# Nanobody mutations against a Luteibacter DUF2188 protein

A glutamate stands out on one helix of this DUF2188 domain-containing protein from Luteibacter, with an arginine about a turn before it and a leucine a turn after. A nanobody (VHH) modeled against that helix was mutated step by step, each time starting from the best design so far, called the template. All structures and effects on binding were computed, and none was tested experimentally.

Target sequence: MNDAGRPFRIFIFYPGMNERVWRVLLPGGAKHLFPTEGRAVEFALASASSATAGRMRRVEVLKETLSGGWMVLARPAAQ

Starting nanobody sequence: QVQLVETGGGLVQAGGSLRLSCVASGGTSSITSMGWFRQAPGKERDFVAGILISNGYAYYQDSVKGRFTISRDNAKNTVYLQMNSLKPEDTAVYYCKALPRVSGRIGYFAEVWGRGTLVTVSS

Numbering runs sequentially along each chain, with no antibody scheme. In the starting model, the nanobody's CDR2 lay over target Leu45 and Ser49, while CDR3 reached from Arg39 and Glu42 to Ala51. Framework residues Phe37 and Phe47 rested on target Arg39 and Gly38, respectively. Every mutation below was made in the nanobody.

## Step 1: Ser33 to Ala and Tyr59 to Arg

Ser33 in CDR1, which grazed target Glu42 and Ala46, became Ala. Tyr59 in CDR2, which lay against target Val41, Glu42 and Leu45, became Arg. Applied to the template, the pair was predicted to strongly disfavor binding.

No reliable pose emerged. Arginine might have paired with Glu42, but it may have been a poor cover for the neighboring valine and leucine. Its effect could not be separated from that of Ala33.

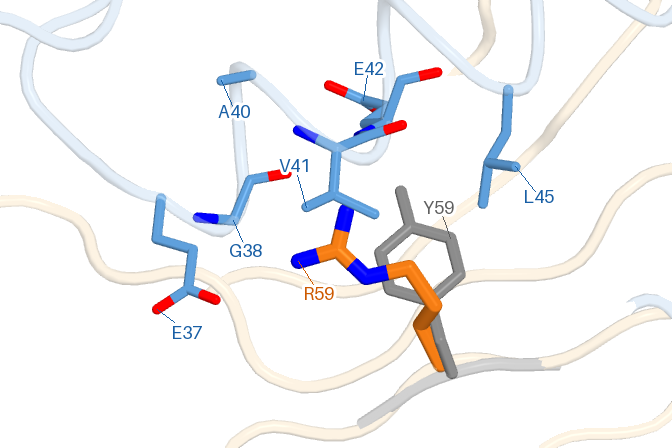
Tyr59 to Arg laid onto the template's pose near target Val41, Glu42 and Leu45, with the old side chain gray, the new one orange and target residues blue. Each close-up shows one of several predicted models, with close polar atoms joined by dashes; the text counts only contacts that most of the models share.

## Step 2: Tyr57 to Asp

Tyr57 in CDR2 rested on target Leu45, Ala74 and Arg75, spanning the helix and the end of a nearby strand. In the Asp variant, predicted recognition of the target was poorer.

The nanobody could not be placed with confidence. A short, charged side chain probably suited the nonpolar leucine and alanine badly, even with an arginine nearby.

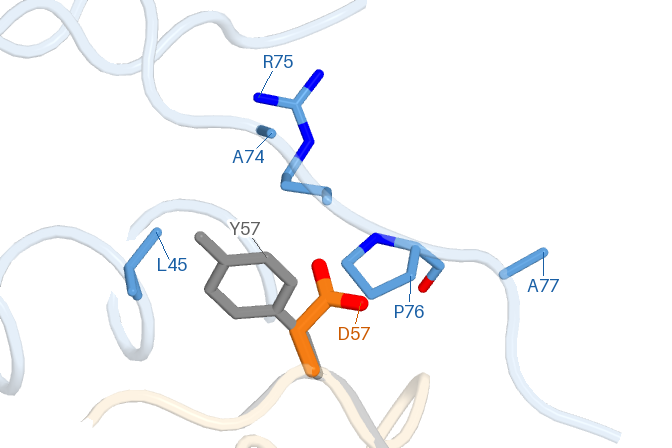
Tyr57 to Asp laid onto the template's pose near target Leu45, Ala74 and Arg75.

## Step 3: Tyr57 to Thr

The same tyrosine, lying on target Leu45, Ala74 and Arg75, was changed to the small, uncharged Thr. The mutation was annotated as affinity-reducing in the prediction.

The pose was again uncertain. Charge alone was therefore unlikely to explain the aspartate result, since both replacements also lacked the reach and flat face of a ring.

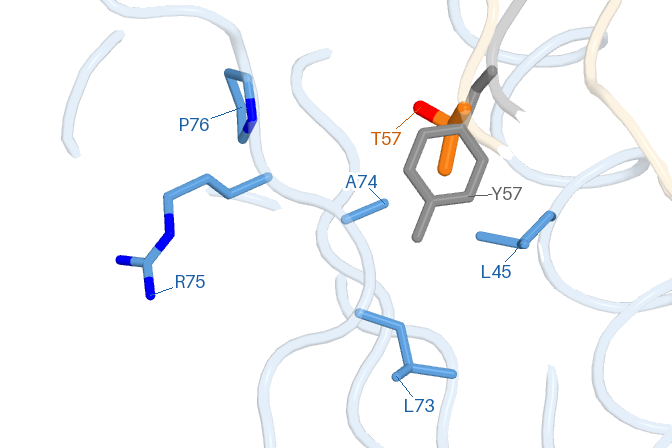
Tyr57 to Thr near target Leu45, Ala74 and Arg75.

## Step 4: Leu52 to Tyr and Ser54 to Leu

Both mutations fell in CDR2, where Leu52 sat against target Leu45 and Ser49, and Ser54 hydrogen-bonded to Ser49. Computed affinity decreased relative to the template.

The model gave no dependable arrangement. Two larger side chains may have crowded the helix, and leucine could not supply the serine's hydrogen bond. Either change could have been responsible.

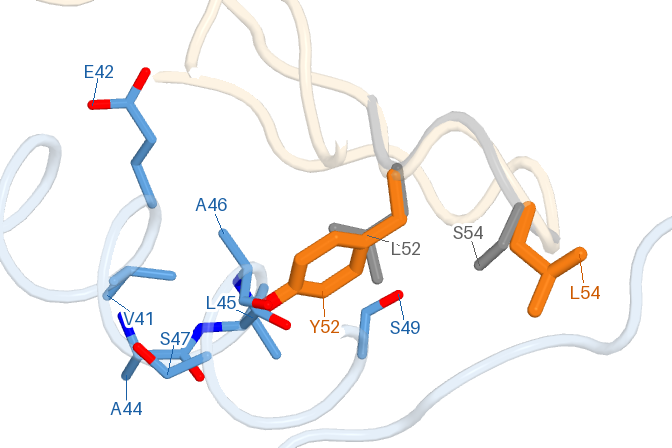
Leu52 to Tyr and Ser54 to Leu laid onto the template's pose near target Leu45, Ala46 and Ser49.

## Step 5: Tyr57 to Arg and Glu111 to Gln

Tyr57 covered target Leu45, Ala74 and Arg75, and Glu111 in CDR3 formed a salt bridge with target Arg39. In the modeled complex, the variant with Arg57 and Gln111 bound far less favorably than the template.

Its placement was unresolved. The pair put a positive charge near Arg75 and removed a negative one opposite Arg39, so electrostatics may have contributed alongside the loss of the ring.

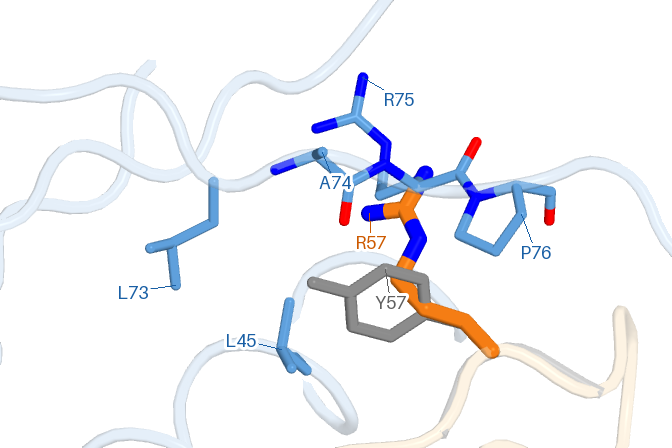
Tyr57 to Arg laid onto the template's pose near target Leu45, Ala74 and Arg75.

## Step 6: Gly107 to Thr

Gly107 in CDR3 made only glancing contact with target Leu26, His32, Phe43 and Ser47. Putting Thr there was predicted to disfavor binding by a wide margin.

No convincing pose was found. The loop may have passed too close to the target to fit a branched side chain, or needed a backbone shape that glycine adopts most easily.

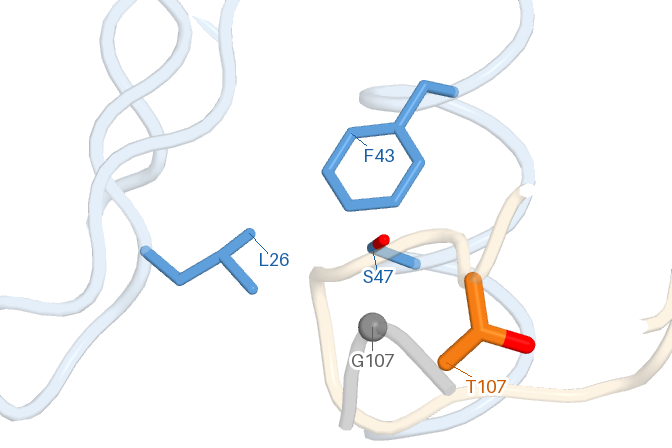
Gly107 to Thr laid onto the template's pose near target Leu26, Phe43 and Ser47.

## Step 7: Gly107 to Ala

The same glycine, skimming target Leu26, His32, Phe43 and Ser47, gained just a methyl group. Modeled recognition of the target was poorer in the Ala variant.

This pose was also unreliable, although the predicted loss was smaller than with threonine. That order fit a tight space in which more bulk cost more, without excluding a backbone effect.

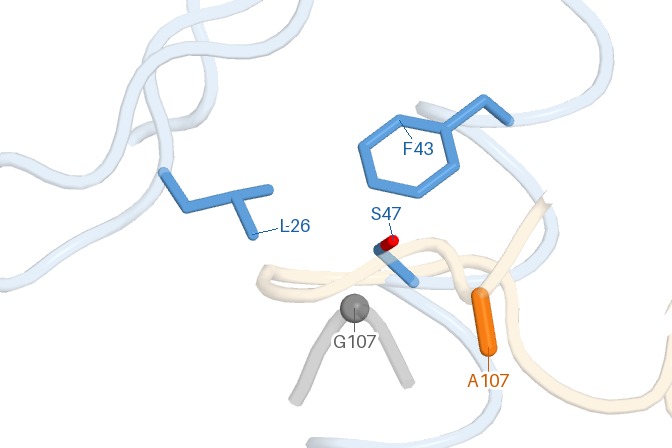
Gly107 to Ala laid onto the template's pose near target Leu26, Phe43 and Ser47.

## Step 8: Tyr59 to Met and Phe109 to Ser

Tyr59 contacted target Val41, Glu42 and Leu45, while Phe109 in CDR3 lay across target Phe43, Ala46 and Ser47. The computed verdict on Met59 with Ser109 was strongly affinity-reducing.

The nanobody had no well-defined position. Removing both rings probably stripped nonpolar packing from separate parts of the helix, though the share of each was unknown.

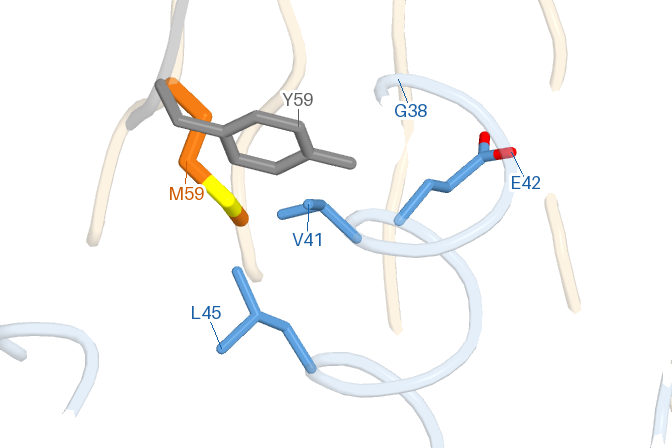
Tyr59 to Met laid onto the template's pose near target Val41, Glu42 and Leu45.

## Step 9: Tyr59 to His

Tyr59, on target Val41, Glu42 and Leu45, was exchanged for the smaller ring of His. Predicted affinity stayed about level with the template, which remained the starting design.

His59 still lay against Val41 and Leu45 but no longer against Glu42. A smaller ring apparently covered enough of the nonpolar patch.

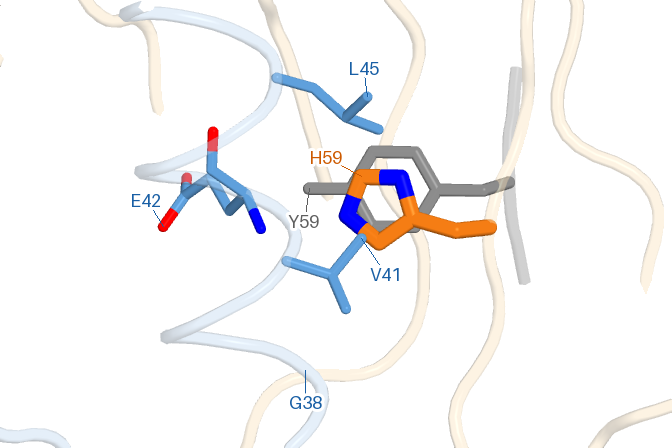
Tyr59 to His near target Val41, Glu42 and Leu45.

## Step 10: Ser54 to Asn

Ser54, the hydrogen-bond partner of target Ser49, became the slightly longer Asn. In the modeled complex, this variant bound more favorably, and it became the template.

Asn54 merely brushed Ser49, so the contacts did not explain the gain. The original hydrogen bond appeared to be dispensable.

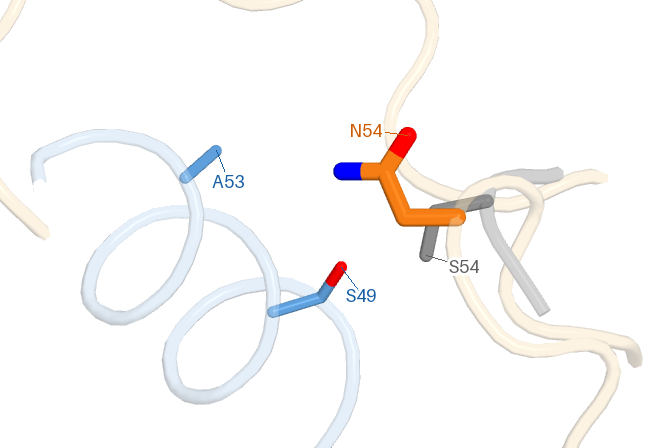
Ser54 to Asn near target Ser49 and Ala53.

## Step 11: Tyr59 to Phe

Tyr59 still rested on target Val41, Glu42 and Leu45, and changing it to Phe removed only its hydroxyl. Applied to the Asn54 template, this was predicted to disfavor binding heavily.

No trustworthy pose resulted. The tyrosine's contacts, which were packing contacts, offered no clear reason for so large a loss in this background.

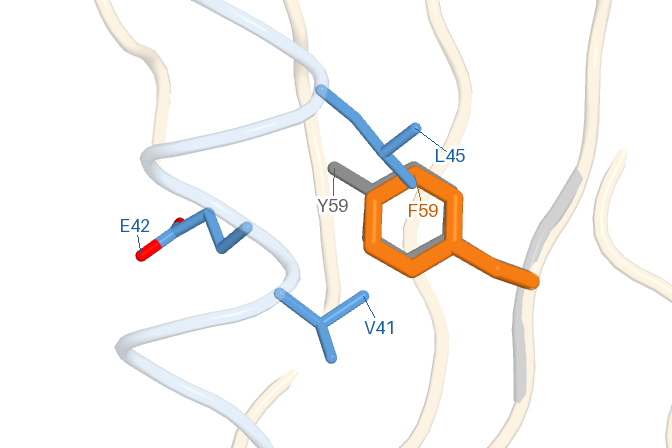
Tyr59 to Phe laid onto the template's pose near target Val41, Glu42 and Leu45.

## Step 12: Leu99 to Thr, Ile106 to Pro and Phe109 to Tyr

All three mutations lay in CDR3. Leu99 leaned on target Glu42, Ile106 on Leu26, Ser47, Ala51 and Met56, and Phe109 on Phe43, Ala46, Ser47 and Ser50. Predicted recognition of the target was poorer in the triple variant.

The nanobody moved to a different pose. Thr99 grazed target Ser49, Pro106 grazed Arg58, and Tyr109 lightly touched Ser49, Thr52, Val59, Arg75 and Pro76. Added polarity and a backbone-constraining proline may together have undone the loop's original fit.

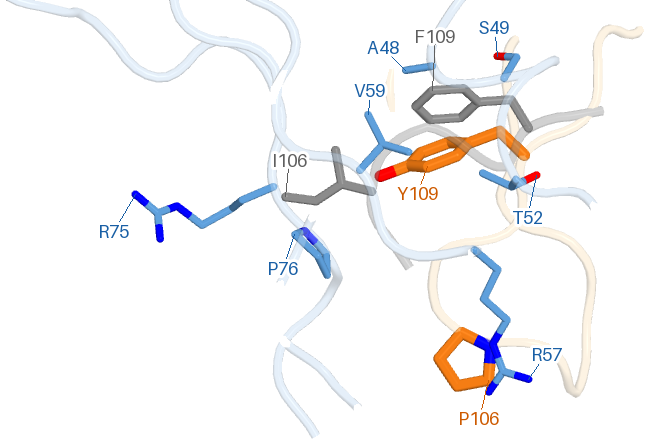
Phe109 to Tyr and Ile106 to Pro, with the old binder laid onto the new pose, near target Ser49, Thr52, Val59 and Arg75.

## Step 13: Thr32 to Val and Tyr57 to His

Thr32 in CDR1 sat against target Ser50. Tyr57, in this template, lay on target Leu45 and hydrogen-bonded to the backbone of Leu73. The change to Val32 and His57 was computed to be affinity-enhancing, and both were carried forward.

Val32 contacted target Ala46 as well as Ser50, His57 settled on Ala74, and Ile106 gained contact with target Pro27. Swapping a hydroxyl for a methyl plausibly suited Ala46, while histidine kept the ring that earlier replacements at 57 had lacked. Neither mutation was tested alone.

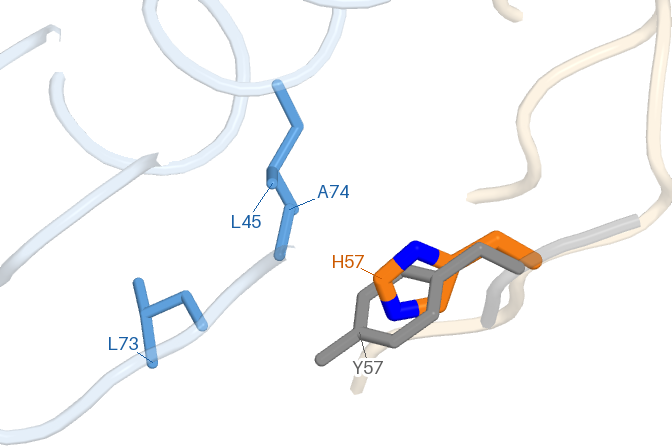
Tyr57 to His near target Leu45, Leu73 and Ala74.

## Step 14: Tyr59 to Phe, Tyr108 to Ser and Ala110 to Ser

Tyr59 lay on target Val41, Glu42 and Leu45, whereas Tyr108 and Ala110 in CDR3 had no persistent contact with the target. With Phe59 and the two serines, predicted affinity increased, and the variant became the template.

Phe59 contacted Glu42 and Leu45, His57 came to rest on Leu45, and the serines made no lasting target contact. Since Phe59 alone had fared much worse in step 11, its effect seemed to depend on context. The serines, or the inherited Val32 and His57, may have made the difference.

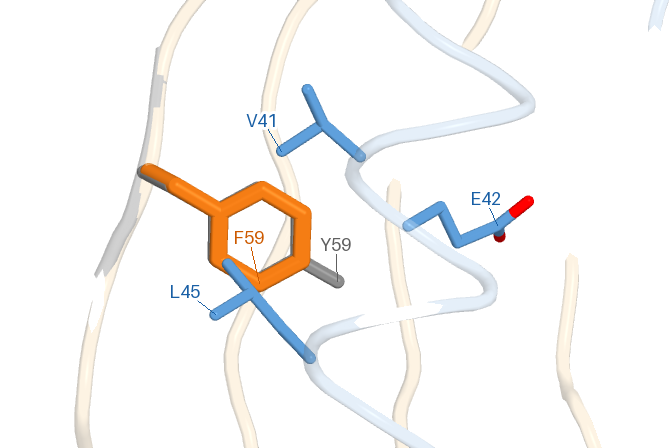
Tyr59 to Phe near target Val41, Glu42 and Leu45.

## Step 15: Leu52 to Lys, His57 to Phe and Ile106 to Thr

Leu52 contacted target Leu45 and Ser49, His57 also contacted Leu45, and Ile106 nestled among target Leu26, Pro27, Ser47 and Ala51. With Lys52, Phe57 and Thr106, modeled binding was much less favorable than for the template.

No pose was credible. Lysine and threonine brought charge or polarity to largely nonpolar spots, a plausible cause that left the effect of Phe57 undetermined.

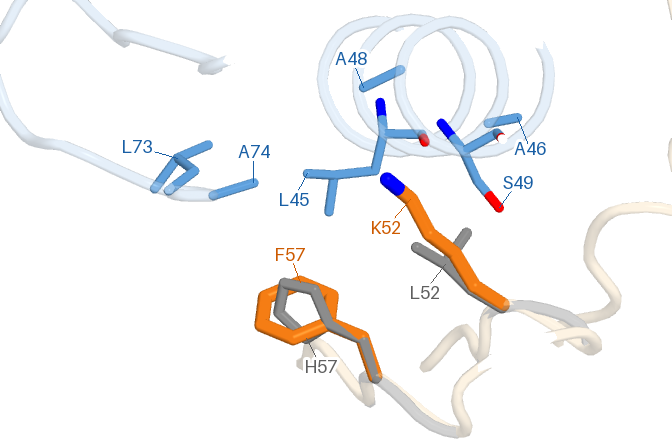
Leu52 to Lys and His57 to Phe laid onto the template's pose near target Leu45, Ser49 and Ala74.

## Step 16: Lys97 to Trp and Ile106 to Asn

Lys97 in CDR3 lay against target Glu42 and formed a salt bridge with it, despite being close to the like-charged Arg39. Ile106 sat among target Leu26, Pro27, Ser47 and Ala51. Introducing Trp97 and Asn106 was predicted to disfavor binding sharply.

The model did not settle on a pose. Any relief of repulsion from Arg39 was probably outweighed by some combination of the lost salt bridge, tryptophan's bulk and an amide in place of a nonpolar side chain.

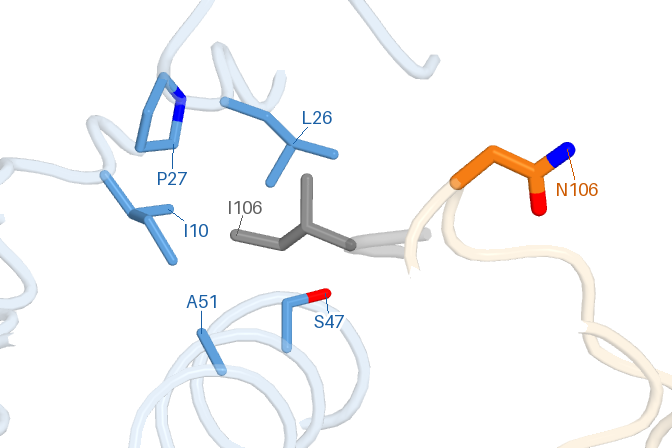
Ile106 to Asn laid onto the template's pose near target Leu26, Pro27, Ser47 and Ala51.

## The resulting design

The best design came from step 14 and carried Val32, Asn54, His57, Phe59, Ser108 and Ser110. It was predicted to bind far better than the starting nanobody, with moderate confidence in its modeled interface.

Final nanobody sequence: QVQLVETGGGLVQAGGSLRLSCVASGGTSSIVSMGWFRQAPGKERDFVAGILINNGHAFYQDSVKGRFTISRDNAKNTVYLQMNSLKPEDTAVYYCKALPRVSGRIGSFSEVWGRGTLVTVSS

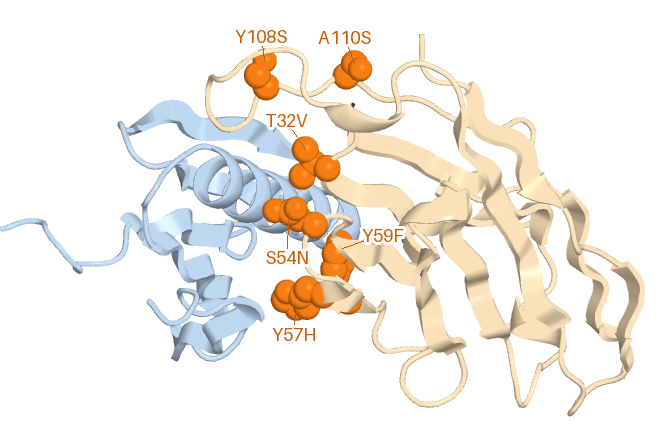
The final complex, with the target pale blue, the nanobody pale orange and side chains that differ from the start as orange spheres.

## What the predictions favored

The models favored nonpolar and ring-shaped side chains along the target helix. Nanobody Leu52, His57 and Phe59 surrounded target Leu45, while Val32 and Phe109 covered the area around Ala46 and Ser50, with Phe109 also reaching Phe43. Position 57 did best with His or Tyr. Position 59 accepted Tyr or His, and Phe only alongside other changes. Asn was preferred to Ser at 54.

Target Glu42 was met by the positive charge of nanobody Lys97 and by packing from Phe37, Phe59 and Leu99, with Phe47 resting on nearby target Gly38. Toward the other end of the helix, the predictions favored nonpolar Ile106 against target Leu26, Pro27, Ser47 and Ala51, followed by glycine at 107.

The clearest things to avoid were a side chain at 107 and short polar residues at 57. Variants that replaced Leu52, Lys97, Ile106, Phe109 or Glu111 also lost predicted affinity, although each carried other mutations, so the case for keeping those residues was less direct.